# Designing a minibinder for the Cytophagales co-chaperone DjlA N-terminal domain-containing protein

Target: MEEKKLTHTYFTNLYLVAMADGKVVEEEQVLLQEVANKMGISDEEIEAIKSRTNEMDFQVPADKKGRLEHLEALIEVMMIDGEIHDKEYQLCLNYADRSGCDQLALDMLIEKVAENKQ

Starting binder: MSEEEFERILEEGRRYASSLGSKIREKFPGASAKSQILVALAVNPSISDELLRELKPFFKSKYLRRMLDYLIKHREYYIREFRRFLGLESQ

This is the structural model for those sequences.
Amino acid sequence: MEEKKLTHTYFTNLYLVAMADGKVVEEEQVLLQEVANKMGISDEEIEAIKSRTNEMDFQVPADKKGRLEHLEALIEVMMIDGEIHDKEYQLCLNYADRSGCDQLALDMLIEKVAENKQ
Amino acid sequence: MSEEEFERILEEGRRYASSLGSKIREKFPGASAKSQILVALAVNPSISDELLRELKPFFKSKYLRRMLDYLIKHREYYIREFRRFLGLESQ
Repeated sequence: MEEKKLTHTYFTNLYLVAMADGKVVEEEQVLLQEVANKMGISDEEIEAIKSRTNEMDFQVPADKKGRLEHLEALIEVMMIDGEIHDKEYQLCLNYADRSGCDQLALDMLIEKVAENKQ
Repeated sequence: MSEEEFERILEEGRRYASSLGSKIREKFPGASAKSQILVALAVNPSISDELLRELKPFFKSKYLRRMLDYLIKHREYYIREFRRFLGLESQ
């Protein structure tokens, strides 16, 4: 129930991370479409998010523990096919940075999730 | 390095991580045992960068190998930060 709302939050945040320079280049647009497909986000939902990006803020919990839990849940979604591919990893790294989490925290969460899916 | 030598070093790292265990688990809840051992080895200044690089092929997870590369690259920072986290240096 709340999972659909959280999925939209994750994708909105990913789109904002990819837009860091004010544009999403074609390579990143292809990647974001692939991630949206993983997340079960429809093309209509993607277009709605794109049309409102100037009005949206990066949304993560205010406390560090909550941000780590939020990041872990993102990683679980990103790993639904069993791995995080190299281009997806860069999005995750930028997402973690915007969340105030360093690369060590991200890598530990990825290993935790990967080990659970093996 | 031989498989026996690797297992000996890994067991030593596990014992070291266990002595630090509550602090590591507090910082990284739910972290895998191998991640905890890897961090414990990397923040131990008695373990050389060369030894850490020799261990890399024995970690089969590509995610653990990436983590190890990152820790080696930023080793001085994490040794200092982790010692501060453990209360081993002045604030």

All structures and outcomes here are computed predictions, and no binding has been measured.

## Step 1: S to K at position 35, Y to R at position 78

Binder S35, in helix 3, grazes the target's M108 and E111. Binder Y78, in helix 5, hydrogen-bonds to target D102 and rests against L104.

The pair is predicted to be strongly deleterious, leaving no reliable pose. Losing the ring beside a leucine or crowding the small serine site could each be responsible. The starting design remains the baseline.

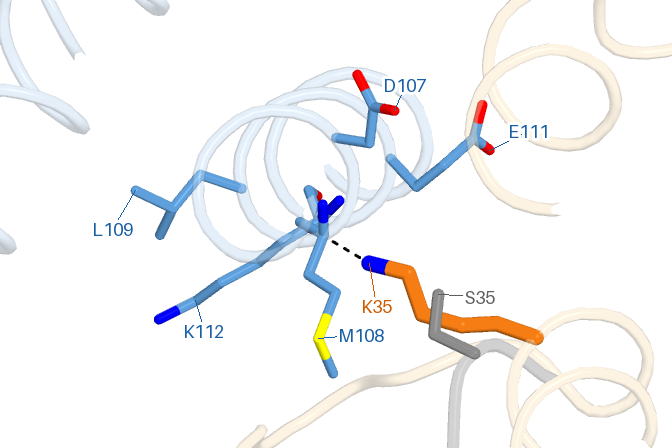
S to K at position 35 near target M108 and E111, with the old side chain gray, the new one orange and target residues blue. Only one of the repeated predictions is pictured each time, with dashes for its possible hydrogen bonds; the discussion ignores those that don't recur across predictions.

## Step 2: L to H at position 64, Y to R at position 70

Both sites lie in binder helix 5, where L64 leans on target E111 and Y70 covers Q103 and L104.

The modelled interface deteriorates sharply, and the binder cannot be placed with confidence. Both replacements are more polar, which may spoil nonpolar packing. Neither is kept.

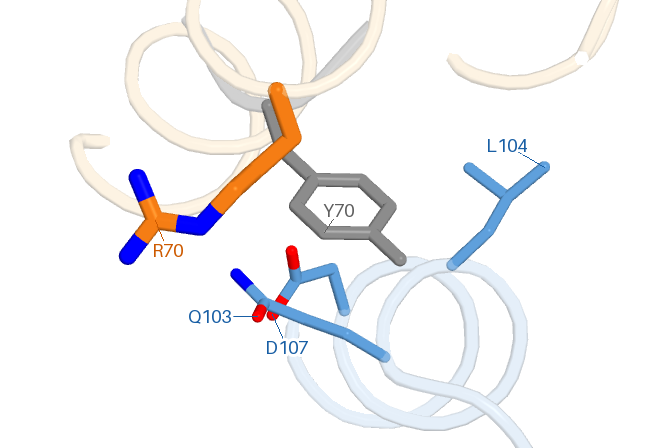
Y to R at position 70, overlaid on the earlier pose, near target Q103, L104 and D107.

## Step 3: Y to H at position 70, H to N at position 74

Binder Y70 touches target Q103 and L104, while H74, on the same helix, has no lasting target contact.

This step is predicted to be beneficial and becomes the baseline. The smaller H70 ring touches only Q103, and N74 makes no steady contact either. Binder V39 gains contact with target L104, but Y78 loses its hydrogen bond to D102. These shifts do not readily explain the gain.

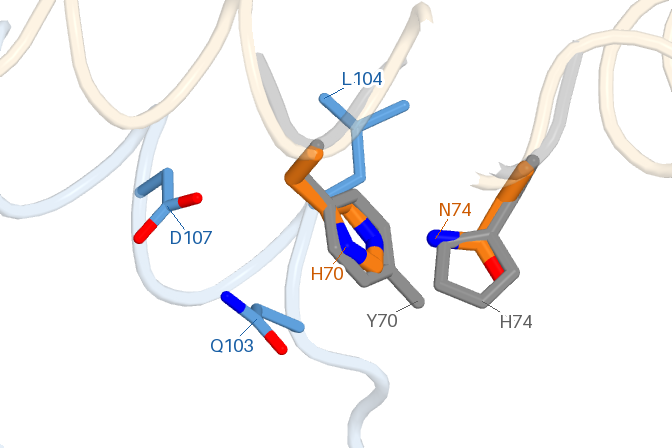
Y to H at position 70 and H to N at position 74, with target Q103, L104 and D107.

## Step 4: L to A at position 64, H to Y at position 70

Binder L64 lies against target E111, and H70 against Q103.

The modelled interaction gets much weaker, so the baseline stands. A64 scarcely reaches E111, although binder K34 and M67 now contact it. Y70 recovers target L104, and Y78 its bond to D102. Since tyrosine merely restores the starting residue, the likelier cause is the shortened side chain at 64: even a glutamate has a nonpolar stem for leucine to cover.

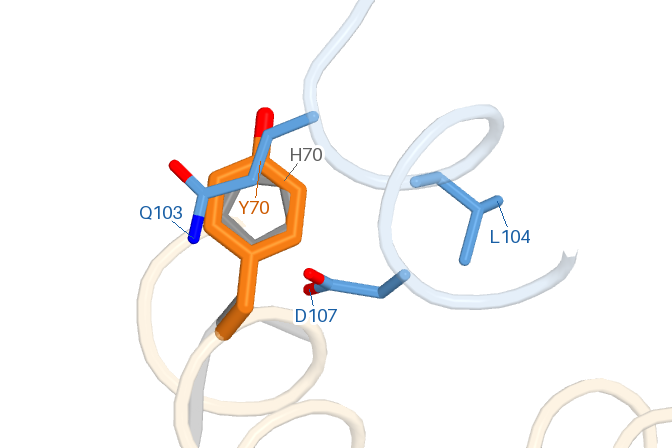
H to Y at position 70, with target Q103, L104 and D107.

## Step 5: K to F at position 27, H to Y at position 70

Binder K27, in helix 2, makes no steady contact with the target, and H70 touches Q103.

The modelled interface improves, and both substitutions enter the baseline. Y70 again spans target Q103 and L104, while F27 has no steady contact. In the nearby binder loop, P29 trades a backbone hydrogen bond to target K112 for packing against L68, and S32 bonds to E111 and touches K112. Binder V39 loses its packing with L104 and M108. F27 may act indirectly by repositioning the loop, though its effect is not isolated.

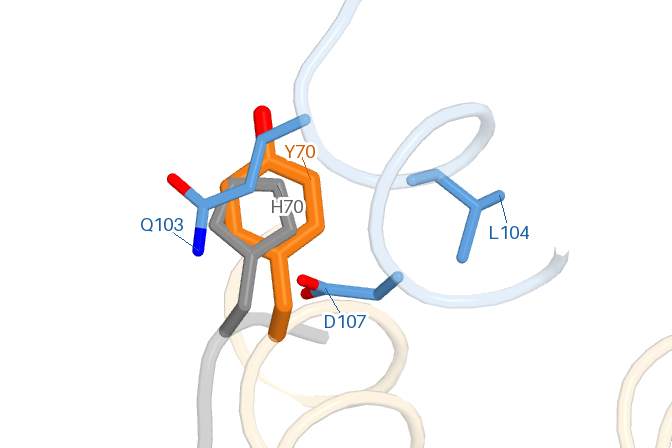
H to Y at position 70, beside target Q103, L104 and D107.

## Step 6: Y to N at position 70, Y to W at position 78

Both binder tyrosines touch target L104; Y70 also meets Q103, and Y78 bonds to D102.

The modelled interaction gets weaker, and the pair is dropped. N70 hydrogen-bonds to target Y89, Q103 and D107 but leaves L104. W78 rests on D102 and L104 without the hydrogen bond. Extra polar bonds need not help, perhaps because these groups must give up bonds to water to form them.

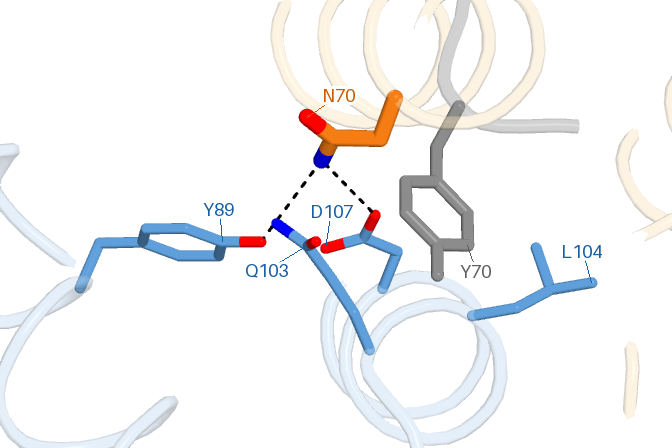
Y to N at position 70, with target Y89, Q103, L104 and D107.

## Step 7: V to M at position 39, M to Y at position 67

Binder V39, in helix 3, only brushes target M108. M67, in helix 5, nestles against L104, D107 and M108.

The prediction is strongly deleterious, with no trustworthy pose, and the baseline holds. Both replacements are larger, and a rigid ring may not fit where flexible methionine does.

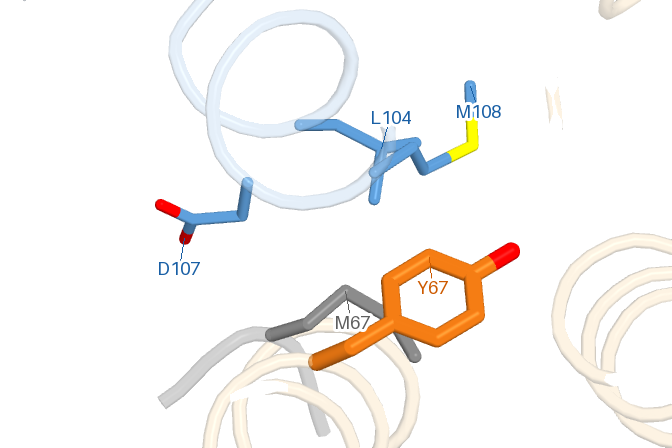
M to Y at position 67, with target L104, D107 and M108.

## Step 8: A to W at position 31, L to K at position 64

The binder's loop residue A31 lightly touches target M108 and K112, while L64 covers E111.

The modelled interface deteriorates badly, giving no dependable pose, and both are discarded. Lysine might seem a natural partner for E111, but this is the third unfavorable pair that removes L64. Tryptophan may also be too bulky for the loop.

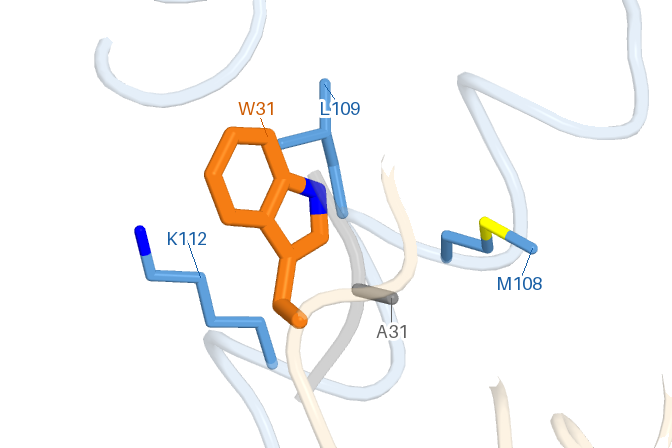
A to W at position 31, with target M108, L109 and K112.

## Step 9: M to R at position 67, Y to H at position 70

Binder M67 contacts target L104, D107 and M108, next to Y70 on Q103 and L104.

No convincing pose emerges, and the step is predicted to be strongly deleterious, leaving the baseline in place. H70 was tolerated in step 3, so suspicion falls on R67, which would put a charge against two hydrophobic target side chains.

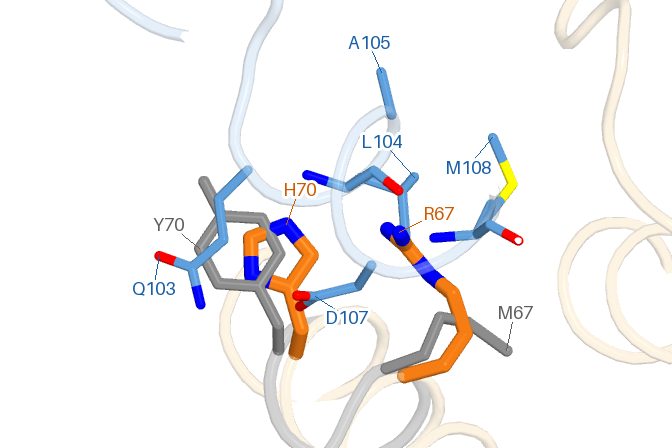
M to R at position 67 and Y to H at position 70, overlaid on the earlier pose, near target Q103, L104, D107 and M108.

## Step 10: K to R at position 62, Y to H at position 78

Binder K62, in helix 5, forms a salt bridge with target E83. Y78 engages D102 and L104.

The modelled interaction gets far weaker, and neither is retained. R62 keeps the bridge and adds a hydrogen bond to the backbone of target I84. H78 still touches L104 but no longer bonds to D102, making it the more plausible cause.

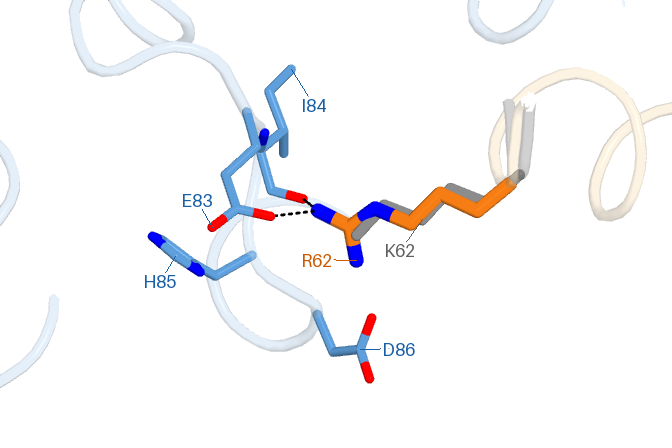
K to R at position 62, with target E83, I84, H85 and D86.

## Step 11: V to A at position 39, Y to F at position 70

Binder V39 skims target M108, and Y70 lies across Q103 and L104.

The pair is predicted to be neutral, so the baseline is unchanged. A39 and F70 make the same contacts as their predecessors. This suggests that the hydroxyl at 70 and the extra bulk at 39 contribute little.

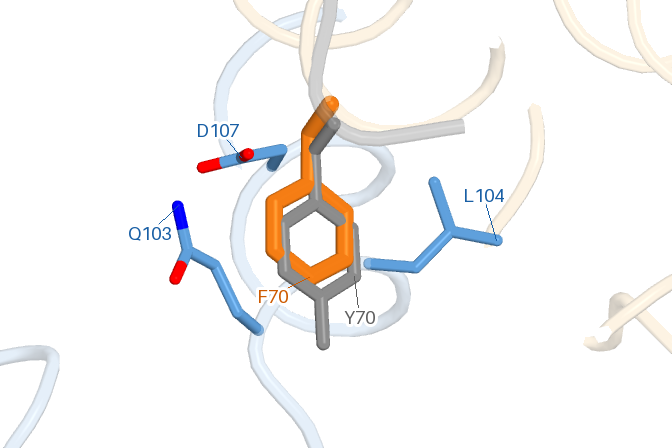
Y to F at position 70, with target Q103, L104 and D107.

## Step 12: A to T at position 31, S to E at position 32

In the binder loop, A31 grazes target M108 and K112, while S32 bonds to E111 and touches K112.

The modelled interface deteriorates markedly, and the pair is set aside. T31 packs against M108 and E32 forms a salt bridge with K112. However, binder positions 32 and 35 both lose hydrogen bonds to E111, while S61 gains one. A new negative charge near E111 may cost more than the bridge returns.

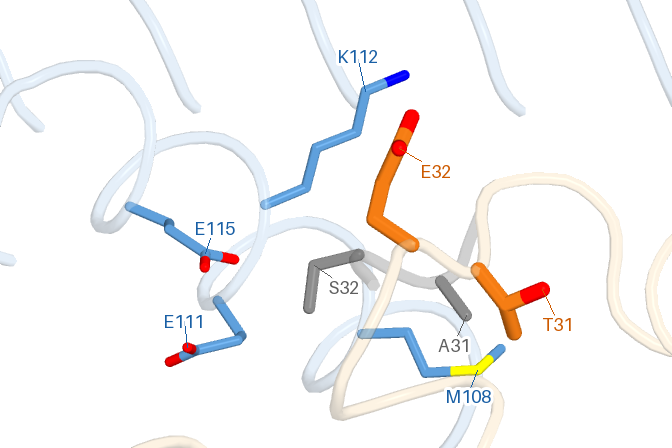
A to T at position 31 and S to E at position 32, with target M108, E111, K112 and E115.

## Step 13: R to M at position 66, Y to M at position 70

Binder R66, in helix 5, forms a salt bridge with target D86 and lies against Y89 and D107. Y70 covers Q103 and L104.

These substitutions are predicted to be strongly deleterious and are not kept. M70 preserves the tyrosine's contacts, but M66 loses the bridge and hardly reaches Y89 or D107. Removing a positive charge between two target aspartates is the likelier problem.

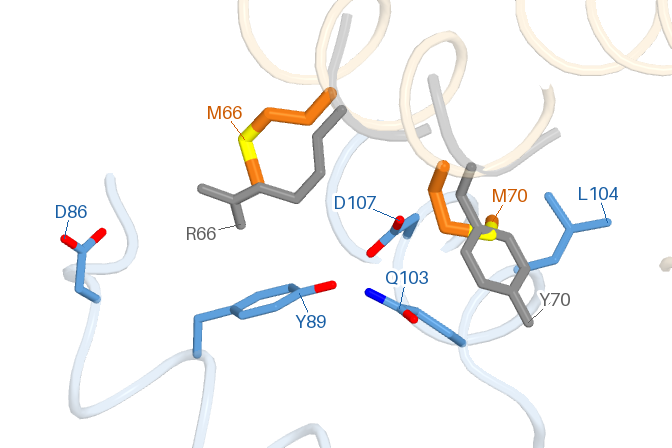
R to M at position 66 and Y to M at position 70, with target D86, Y89, Q103, L104 and D107.

## Step 14: Y to F at positions 70 and 78

Both binder rings touch target L104, and Y78 also hydrogen-bonds to D102.

The modelled interaction gets much weaker, with no credible pose, and the baseline stays. F70 was tolerated in step 11, which points to the missing hydroxyl at 78. Step 3 improved without the D102 bond, however, so that bond may not be the whole explanation.

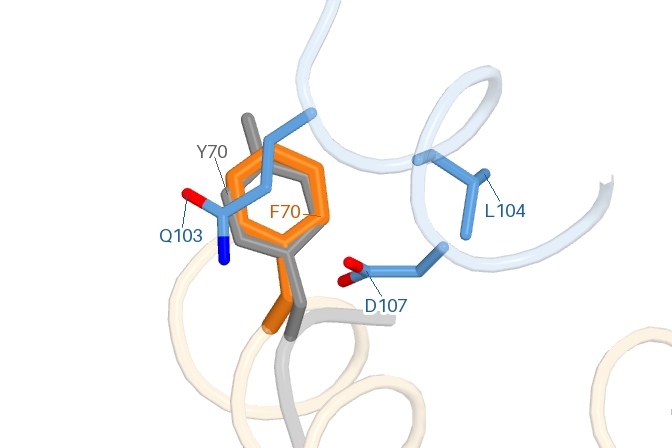
Y to F at position 70, near target Q103, L104 and D107.

## Step 15: G to M at position 30, V to A at position 39

Binder G30, in the loop, has only glancing contact with target M108, L109 and K112, as V39 does with M108.

The modelled interface improves, making this the new baseline. M30 reaches target L68, A105, M108 and L109, while A39 still only brushes M108. Binder P29 leaves L68, and K34 gains a salt bridge with E115. Since A39 was part of a neutral step, the gain probably comes from methionine filling a hydrophobic patch that glycine left open.

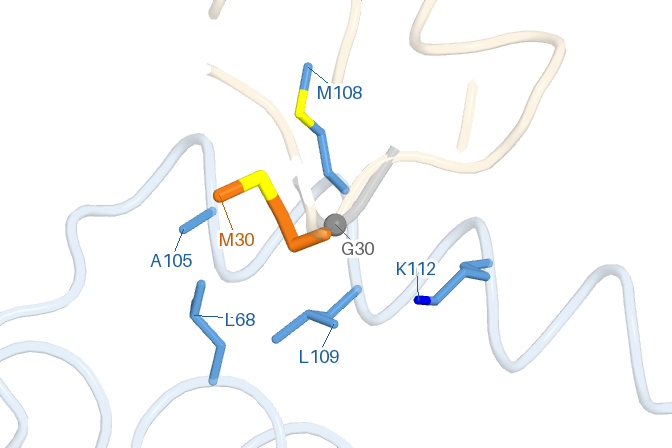
G to M at position 30, with target L68, A105, M108, L109 and K112.

## Step 16: K to E at position 62, L to E at position 71

Binder K62 now barely reaches target E83, while L71, in helix 5, sits against L104.

The result is predicted to be strongly deleterious, with no reliable pose, and both are rejected. E62 would face a like charge and E71 a hydrophobic side chain, so either could be responsible.

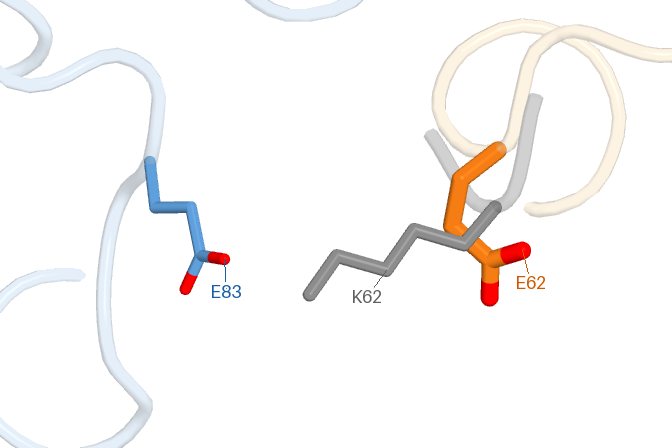
K to E at position 62, overlaid on the earlier pose, near target E83.

## Step 17: K to R at positions 34 and 62

Binder K34, in helix 3, pairs with target E115, and K62 grazes E83.

The modelled interaction is essentially unchanged, and the baseline keeps its lysines. R34 bridges to both E111 and E115, and R62 to E83. These extra salt bridges may add little because water competes for surface charges. The tolerance of R62 also supports H78 as the problem in step 10.

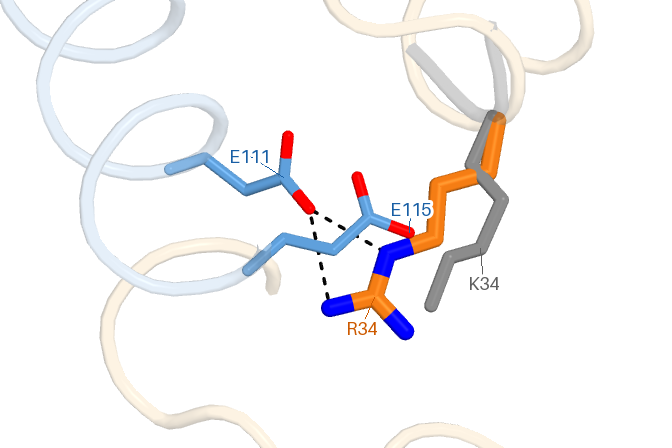
K to R at position 34, with target E111 and E115.

## Step 18: A to Y at position 31, Y to K at position 78

Binder A31 now packs against target M108, and Y78 engages D102 and L104.

The modelled interface deteriorates severely, leaving no trustworthy pose, so neither is kept. A ring may overcrowd position 31, and lysine at 78 gives up aromatic packing despite its charge suiting D102.

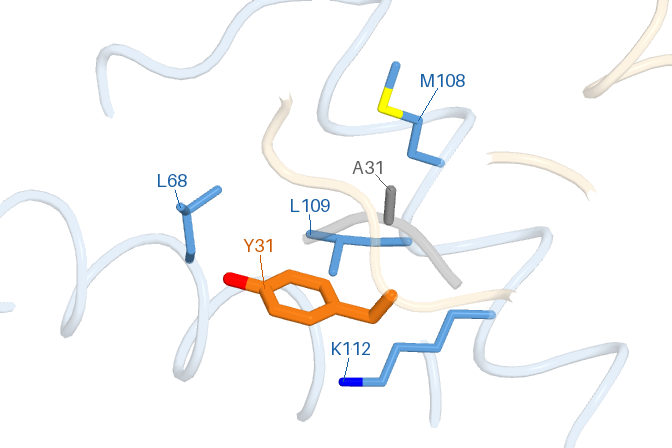
A to Y at position 31, with target L68, M108, L109 and K112.

## The best design

The design from step 15 is the best overall, with a confidently modelled interface predicted to be far better than the starting one. It carries K to F at position 27, G to M at position 30, V to A at position 39 and H to N at position 74.

Final binder: MSEEEFERILEEGRRYASSLGSKIREFFPMASAKSQILAALAVNPSISDELLRELKPFFKSKYLRRMLDYLIKNREYYIREFRRFLGLESQ

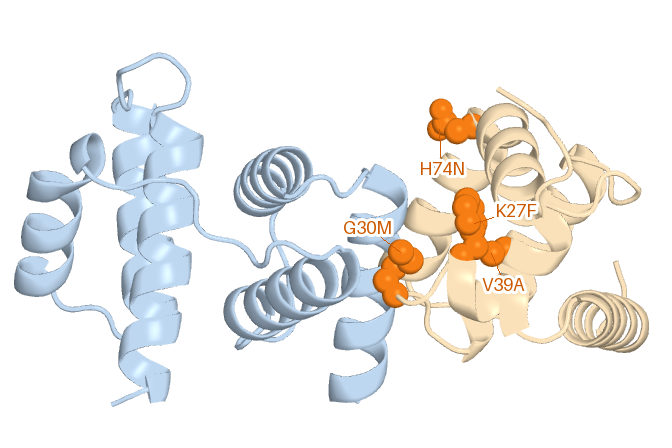
The final complex, with the target pale blue, the binder pale orange and side chains that differ from the start as orange spheres.

## What this target wants from a binder

The predictions favor nonpolar cover for target L104 and M108, supplied by binder F28, M67 and L71, with methionine at 30 extending it to L68, A105 and L109. They favor leucine at 64 against target E111, a ring at 70 beside Q103, and tyrosine at 78 for D102 and L104. Binder Y63, never substituted, packs against target M79, I110, E111 and A114 and bonds to the I84 backbone.

Around this core, the models favor serines at binder positions 32 and 35 for target E111, a positive residue at 34 for E115, and arginine at 66 beside Y89 and D107. Alanine suits positions 31 and 39.

The predictions argue against charges at 64, 67 and 71, acids at 32 and 62, bulk at 31, and replacing Y78, though these lessons come from paired substitutions. Extra hydrogen bonds or salt bridges are no guarantee of a better modelled interface.